Changing a nanobody against a bacterial gamma carbonic anhydrase family protein

The starting design was a 112-residue nanobody that sat against a helical stretch of its target, a bacterial gamma carbonic anhydrase family protein. Every structure and binding outcome described here was computed rather than measured.

Target sequence: MAIYEFEEKRPVIAATAFIHPQATVIGEVSIGERCYIGAGAIIRGDYGSISIGDGTNVQENAVLHTEPTTALEIQENVLIGHAAIVHGPGVARKGATIGMGAVVNASFDLGEHSMLAAGSLLPPRREIPACKLAMGNPARVSKEIPEQQQTINRISVEFYQELAGRCQQSLKRLDK

Starting nanobody sequence: EVQLVESGGGLVQAGGSLRLSCVASGIIIDFVIMAWYRQPPGNERDWVATILGRFTDYADSVKGRFTVSRDNAKNTLYLQMNSLEPEDTATYYCWDYDRDIWGQGTLVTVSS

A model of the two together, with the target as the first chain:
């Protein structure tokens, strides 16, 4: 388990959260219930604080960090895709989706049920309105998220919440 | 080669039921996002239902009447359609989200 205290700051992790043994969690980090923190994910709250709300997933090789003395807030039921980079300060509001390989720069606000498409780069000091899709490098708000995509985003979050429980019960290391 | 083949369409009276099948080959659909769409005559394709694992969701127009399910042993996706209405008349397609692959479609005609 790679969970570290740094300068007297200790992560606080809810009992139903799953933290993969190859994930790294450092310092002032809170992780809510039913969260999934995947292999290779790095959540580093040494310069500032990071909060992760209930039901959120931080997928494999994603990186969460924030500017000195600032806060990164990830609300409930957020999806942070494989290898995404999220650099606070900022807020990803409930139900927001950050696609795989996306980059989110500081001073952001991702509205409720908004989406940043895979591989996109959101420049600093930008927001995505609720239920809107942004894409590209630099990312631009393009349109309302289609109903089927909202459904996919929501059931993907639920899938990871179930996976967190399954991993707590059934994930076993076979080598030393 | 990945293929999706729909079947089970046909003519049915309003109030009736049909079960559509989508047999997948070349992929395992257990933990793949799959969906049903329909294209009414002269219109664009509309989303009907989505499944990932045991989690499902439906368009408002079909909630409570349609059920999507999967048989992993047969690598087959189903759409159970109950209380059919003339407005459900369409060609129904199954879709693989990740690969963006569609089946050929199966026609459902609901007569009044």
């Amino acid at each position: 388990m790679a969970i570290y205290e740094f300068e007297e700051k200790r992560p606080v992790i809810a009992a139903t959260a799953f933290i993969h043994p190859q994930a790294t969690v450092i310092g002032e980090v809170s992780i809510g219930e039913r969260c999934y923190i995947g292999a290779g994910a790095i959540i580093r709250g040494d310069y500032g604080s990071i909060s992760i709300g209930d039901g959120t997933n931080v997928q494999e090789n994603a990186v969460l960090h924030t500017e000195p003395t600032t806060a990164l807030e990830i609300q409930e039921n957020v999806l942070i895709g494989h290898a995404a980079i999220v650099h606070g300060p900022g807020v990803a509001r409930k139900g927001a989706t950050i696609g795989m390989g996306a980059v989110v720069n500081a001073s952001f606000d991702l509205g409720e049920h908004s989406m940043l498409a895979a591989g996109s780069l959101l420049p600093p000091r930008r927001e995505i309105p609720a239920c809107k899709l942004a894409m590209g490098n630099p990312a631009r708000v393009s349109k309302e998220i289609p109903e089927q995509q909202q459904t996919i985003n929501r059931i993907s979050v639920e899938f990871y919440q179930e996976l967190a429980g399954r991993c707590q019960q059934s994930l076993k290391r076979l080598d030393k | 080669e990945v293929q999706l083949v729909e079947s089970g369409g046909g003519l049915v009276q309003a109030g009736g039921s049909l079960r559509l099948s989508c047999v997948a080959s070349g992929i395992i659909i257990d933990f793949v996002i799959m969906a049903w769409y329909r294209q009414p005559p002269g219109n664009e394709r509309d989303w009907v239902a989505t499944i990932l694992g045991r989690f499902t969701d439906y368009a408002d127009s079909v909630k409570g009447r349609f059920t999507v399910s999967r048989d992993n042993a047969k690598n087959t996706l189903y759409l159970q359609m109950n209380s059919l209405e003339p407005e459900d008349t369409a060609t129904y397609y199954c879709w693989d989200y990740d690969r963006d692959i569609w089946g050929q479609g199966t026609l459902v005609t609901v007569s009044s």

Numbering runs sequentially along each chain. From the binder's CDR2 loop, Thr50, Leu52 and Phe55 met a hydrophobic patch formed by target Ile155 and Phe159, while Arg54 and Asp57 made salt bridges to target Glu162 and Arg154. In CDR1, Phe31 rested on target Phe159 and Ile33 on Ile152, which Tyr97 of CDR3 also touched. Framework Trp47 lay against target Glu147, Gln148 and Thr151. Each mutant was compared with the template, the best design up to that point.

The first mutant changed threonine 50 to isoleucine, leucine 52 to isoleucine and phenylalanine 55 to tryptophan. All three old residues touched target Ile155, and the latter two also met Phe159. It ranked worse and could not be placed reliably on the target. The new shapes may have crowded the patch, though no single change could be blamed.

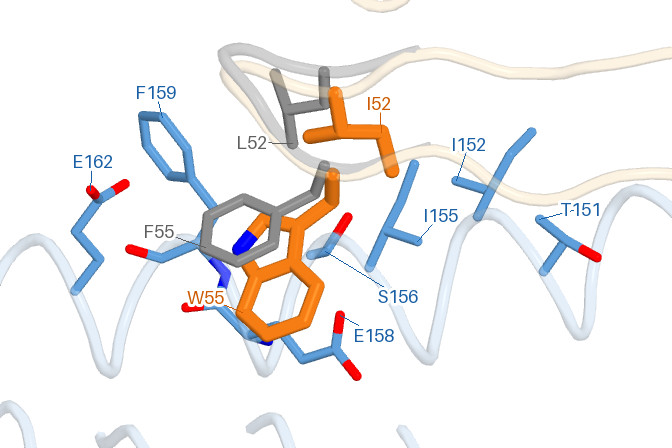
Phenylalanine 55 to tryptophan and leucine 52 to isoleucine, laid onto the template's pose near target Ile155 and Phe159, with old side chains gray, new ones orange and target residues blue. Here and below, any dashes link polar atoms that lie close in one sampled model; a bond that most other predictions lack is treated as absent in the text.

Next, isoleucine 51, which only grazed target Ile155, was changed to leucine. This was predicted to weaken binding, and no dependable pose emerged. So marginal a contact did not explain the result.

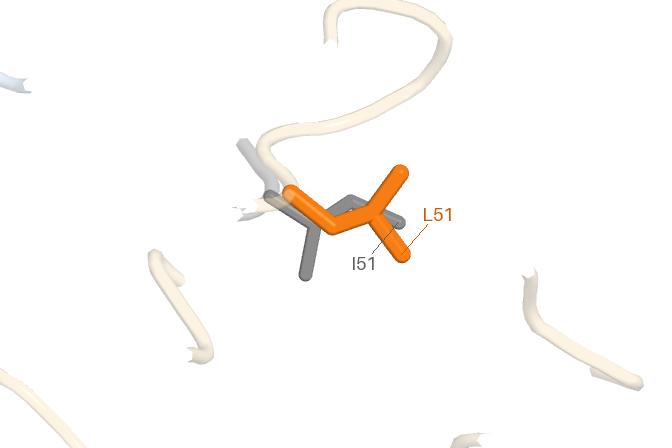
Isoleucine 51 to leucine, with no target residue close enough to be drawn.

Another mutant changed arginine 54 to leucine and phenylalanine 55 to leucine. Arg54 had paired with target Glu162, and Phe55 had spanned Ile155, Glu158, Phe159 and Glu162. The mutant underperformed in silico, its position uncertain. Leucine offers neither a charge nor a broad ring, and either loss could have mattered.

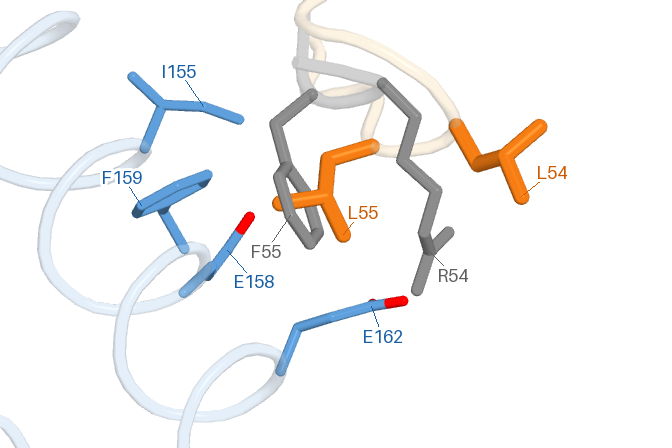
Arginine 54 and phenylalanine 55 to leucine, beside target Ile155, Glu158, Phe159 and Glu162.

Phenylalanine 55 to tyrosine, made alone, added a hydroxyl to the ring lying across those same target residues. It ranked worse, without a trustworthy pose. The site seemed to need more than an aromatic ring, perhaps because the hydroxyl found no room or no partner.

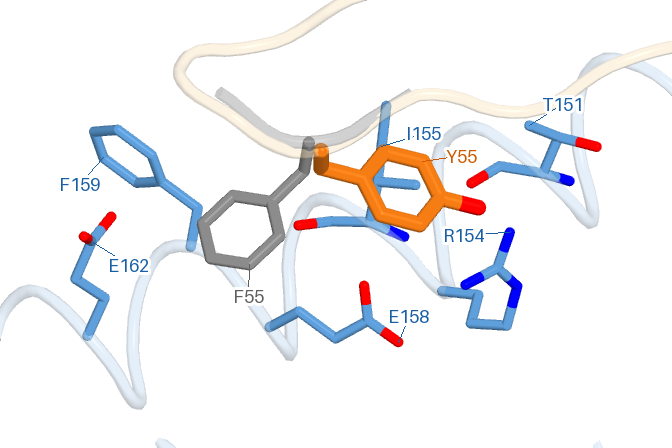
Phenylalanine 55 to tyrosine, laid onto the template's pose near target Ile155, Glu158, Phe159 and Glu162.

Phenylalanine 31 to glycine was then paired with alanine 59 to proline. Phe31 had leaned on target Phe159, and Ala59 had brushed Glu147. The pair was predicted to strengthen binding greatly, and this mutant became the template. Gly31 and Pro59 touched those same partners only faintly, but binder Tyr97 gained a hydrogen bond to target Gln149. Removing the ring may have let the binder settle differently, or proline may have stiffened the backbone.

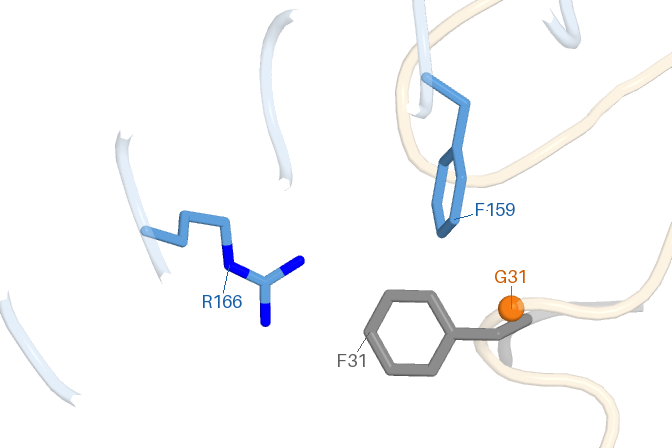
Phenylalanine 31 to glycine, near target Phe159 and Arg166.

The following mutant changed proline 59 back to alanine and aspartate 98 to alanine. Pro59 skimmed target Glu147, while Asp98 in CDR3 had no lasting target contact. It ranked far worse, and its placement was unreliable. The contacts offered little explanation, though either residue might have supported the binder's own shape.

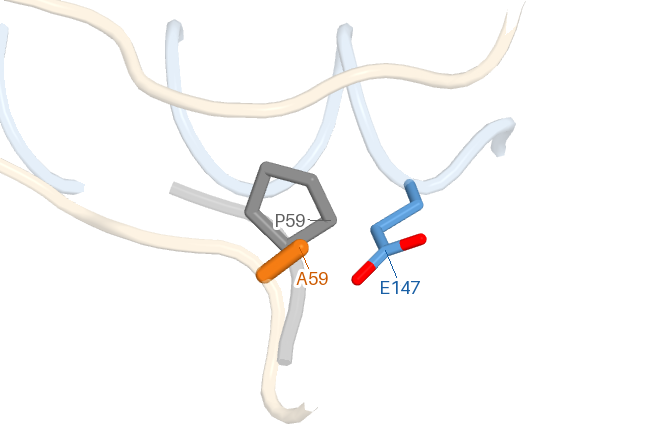
Proline 59 to alanine, near target Glu147.

Isoleucine 33 to asparagine, phenylalanine 55 to histidine and tryptophan 95 to isoleucine came together. Ile33 sat against target Ile152, which Trp95 just reached, and Phe55 covered Ile155 and Phe159. Predicted binding weakened sharply, with no clear pose. Putting two polar side chains against hydrophobic surface was a plausible cause, as was losing the tryptophan's bulk.

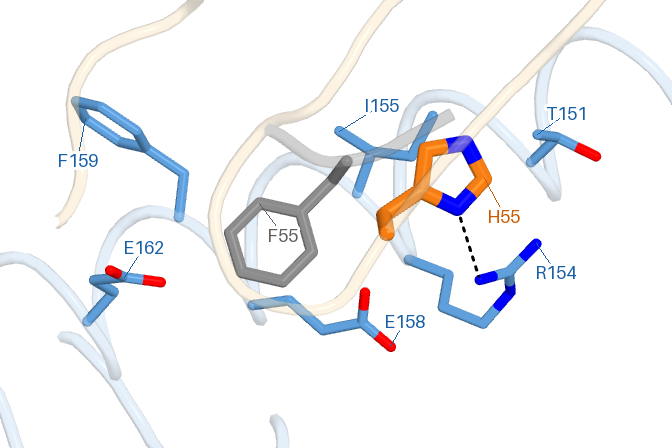
Phenylalanine 55 to histidine, near target Ile155, Glu158, Phe159 and Glu162.

The next changes were aspartate 30 to glutamate, threonine 50 to valine and isoleucine 51 to leucine. Asp30 had no steady partner, Thr50 now touched target Thr151 and Ile155, and Ile51 grazed Ile155. This mutant outperformed the template in silico and replaced it. Val50 added a contact with target Ile152, while Glu30 and Leu51 engaged the target no more than their predecessors. Binder Tyr97 settled against Gln149, and Asp57 lost a hydrogen bond to Thr151. Valine swaps threonine's hydroxyl for a methyl, which plausibly suited the two target isoleucines, but its effect was not isolated. Leu51 had ranked worse alone, so it either depended on context or was carried by the other changes.

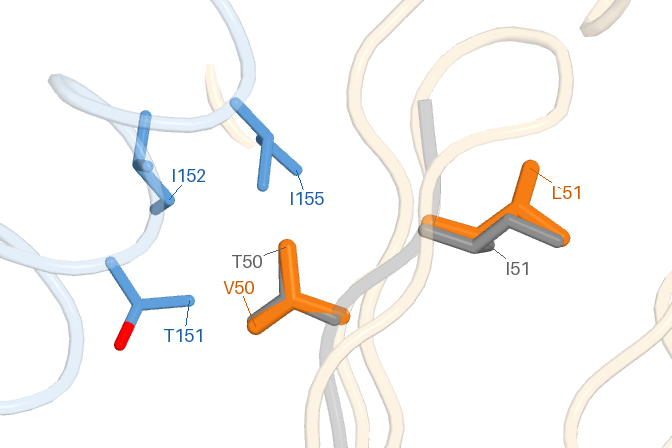
Threonine 50 to valine and isoleucine 51 to leucine, near target Thr151, Ile152 and Ile155.

Valine 50 to leucine was then combined with leucine 52 to valine and phenylalanine 55 to alanine. The old residues all met target Ile155, with Leu52 also reaching Ser156 and Phe159. The combination ranked far worse and left the pose in doubt. All three stayed nonpolar, suggesting that size and shape mattered as well as hydrophobicity.

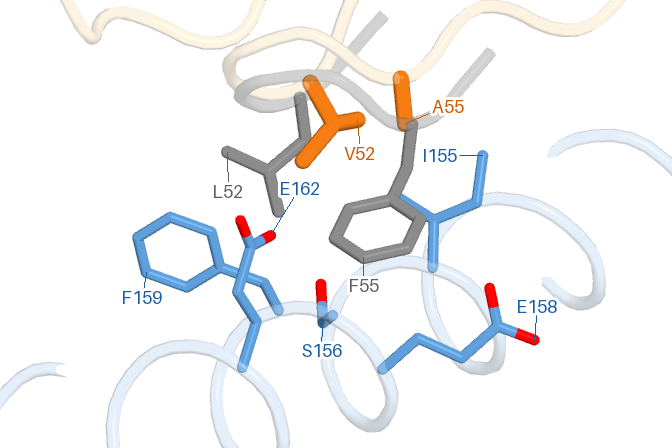
Leucine 52 to valine and phenylalanine 55 to alanine, near target Ile155, Ser156 and Phe159.

Another mutant changed leucine 52 to isoleucine, glycine 53 to phenylalanine and arginine 54 to lysine. Leu52 lay on the hydrophobic patch, Gly53 lightly touched target Phe159, and Arg54 paired with Glu162. It underperformed badly in silico, with no settled position. Lysine kept the charge, but altered reach, different branching or a side chain in place of glycine could each have disturbed the loop.

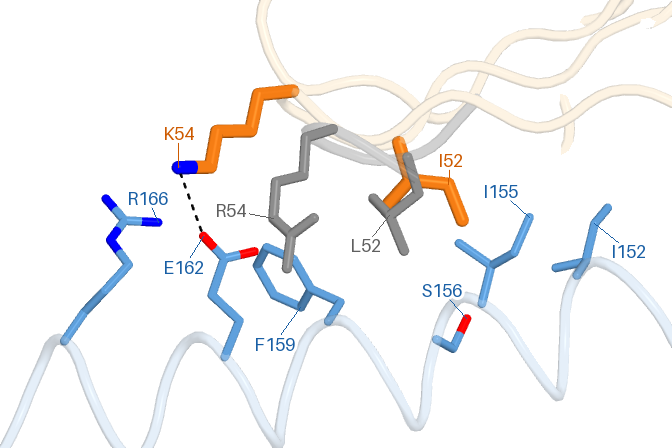
Leucine 52 to isoleucine and arginine 54 to lysine, near target Ile155, Phe159 and Glu162.

Tyrosine 58, a CDR2 residue without a steady target contact, was changed to glycine. The mutant ranked better and became the template. Gly58 made no steady contact either, so any benefit was probably indirect, perhaps through extra backbone freedom beside Asp57.

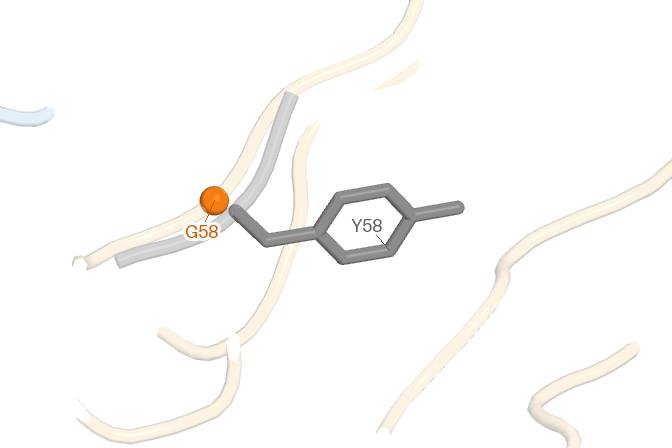
Tyrosine 58 to glycine, with no target residue close enough to be drawn.

Isoleucine 33 to threonine came with glycine 53 to lysine. Ile33 rested on target Ile152, and Gly53 skimmed Phe159. Together they were predicted to weaken binding greatly, and no reliable pose was found. As in earlier mutants, a polar residue at 33 may have suited Ile152 poorly, or position 53 may have had no room for a side chain.

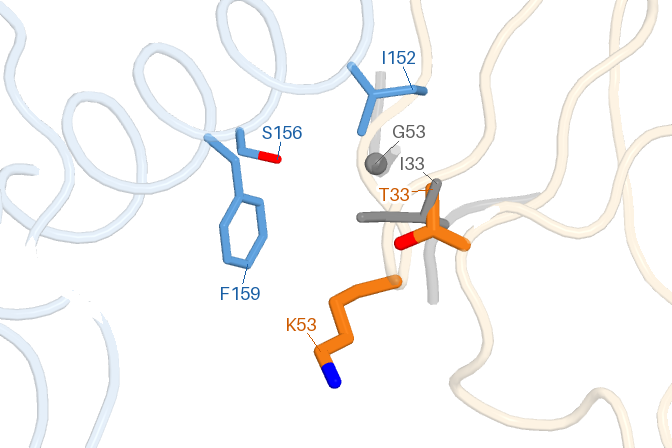
Isoleucine 33 to threonine and glycine 53 to lysine, near target Ile152, Ser156 and Phe159.

A further mutant changed valine 50 back to threonine, leucine 51 back to isoleucine and aspartate 98 to phenylalanine. Val50 touched target Thr151, Ile152 and Ile155, Leu51 grazed Ile155, and Asp98 had no regular partner. It ranked far worse. Thr50 kept only Ile155, Ile51 still grazed it, and Phe98 found no steady contact. The thinner packing fitted a preference for valine at 50, although losing Asp98 could also have contributed.

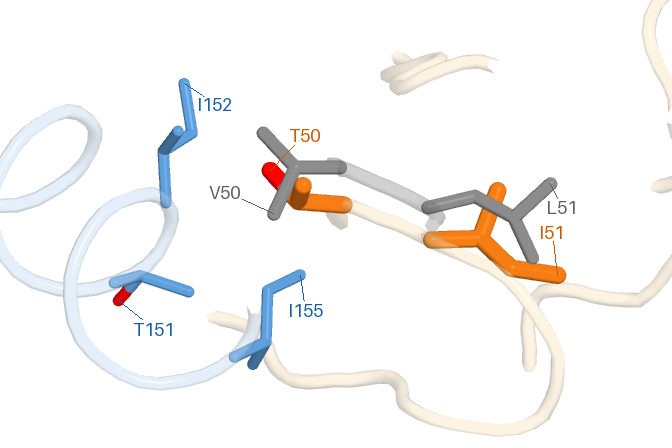
Valine 50 to threonine and leucine 51 to isoleucine, near target Thr151, Ile152 and Ile155.

Valine 50 to histidine, leucine 51 to isoleucine and phenylalanine 55 to histidine were tried together. Val50 and Phe55 both pressed on target Ile155, which Leu51 only brushed. In silico the mutant underperformed by a wide margin, and its pose was uncertain. Two polar rings were probably a poor match for this hydrophobic surface.

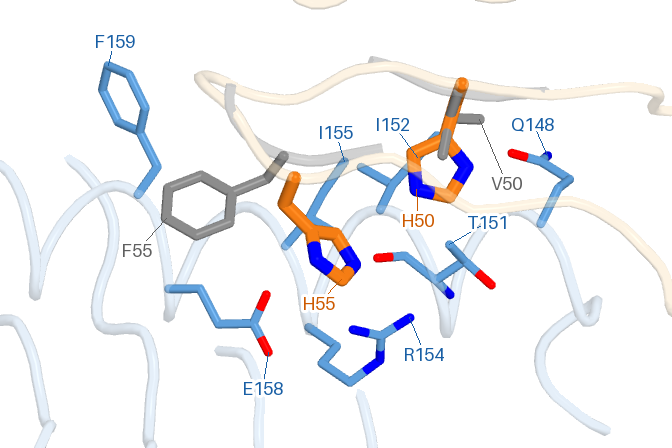
Valine 50 and phenylalanine 55 to histidine, laid onto the template's pose near target Ile152, Ile155 and Phe159.

Phenylalanine 55 to isoleucine was paired with aspartate 57 to glutamate. Phe55 stretched from target Ile155 to Glu162, while Asp57 touched Thr151 and paired with Arg154. The result ranked far worse. Ile55 kept Ile155, Glu158 and Phe159 but lost Glu162. Glu57 retained the salt bridge and Thr151 and added Ile155, while binder Val50 lost Thr151. The smaller residue at 55 or the longer one at 57 may have loosened the fit.

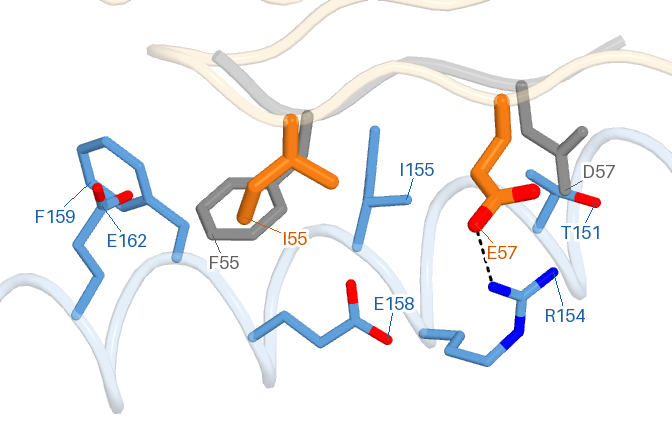
Phenylalanine 55 to isoleucine and aspartate 57 to glutamate, near target Arg154, Ile155, Phe159 and Glu162.

The best design overall was the template carrying Glu30, Gly31, Val50, Leu51, Gly58 and Pro59. It ranked far better than the starting design, and its interface was predicted with confidence.

Final nanobody sequence: EVQLVESGGGLVQAGGSLRLSCVASGIIIEGVIMAWYRQPPGNERDWVAVLLGRFTDGPDSVKGRFTVSRDNAKNTLYLQMNSLEPEDTATYYCWDYDRDIWGQGTLVTVSS

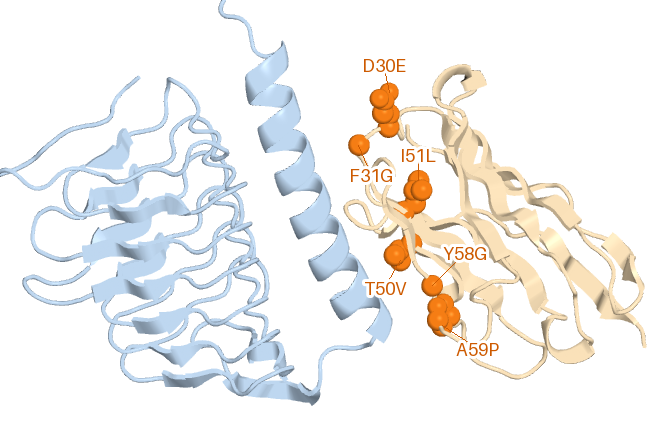
The whole final complex, with the target pale blue, the binder pale orange and side chains that differ from the start as orange spheres.

For this target, the predictions favored close-fitting nonpolar side chains over Ile152, Ile155 and Phe159. The binder supplied these with isoleucine at 33, a compact valine at 50, leucine at 52 and phenylalanine at 55, where even tyrosine ranked worse. Opposite charges flanked this core, with binder Arg54 facing target Glu162 and Asp57 facing Arg154. Binder Trp47 covered target Glu147, Gln148 and Thr151, and Tyr97 lay against Ile152 while hydrogen bonding to Gln149. Glycine at 58 was favored despite making no steady contact, as was glycine at 31 together with proline at 59.

The predictions argued against polar residues on the hydrophobic patch, larger residues at 50, reshaping 52 or 55, and replacing Gly53, Arg54 or Asp98. Most of these warnings came from combined changes, so they apply less firmly to any one position.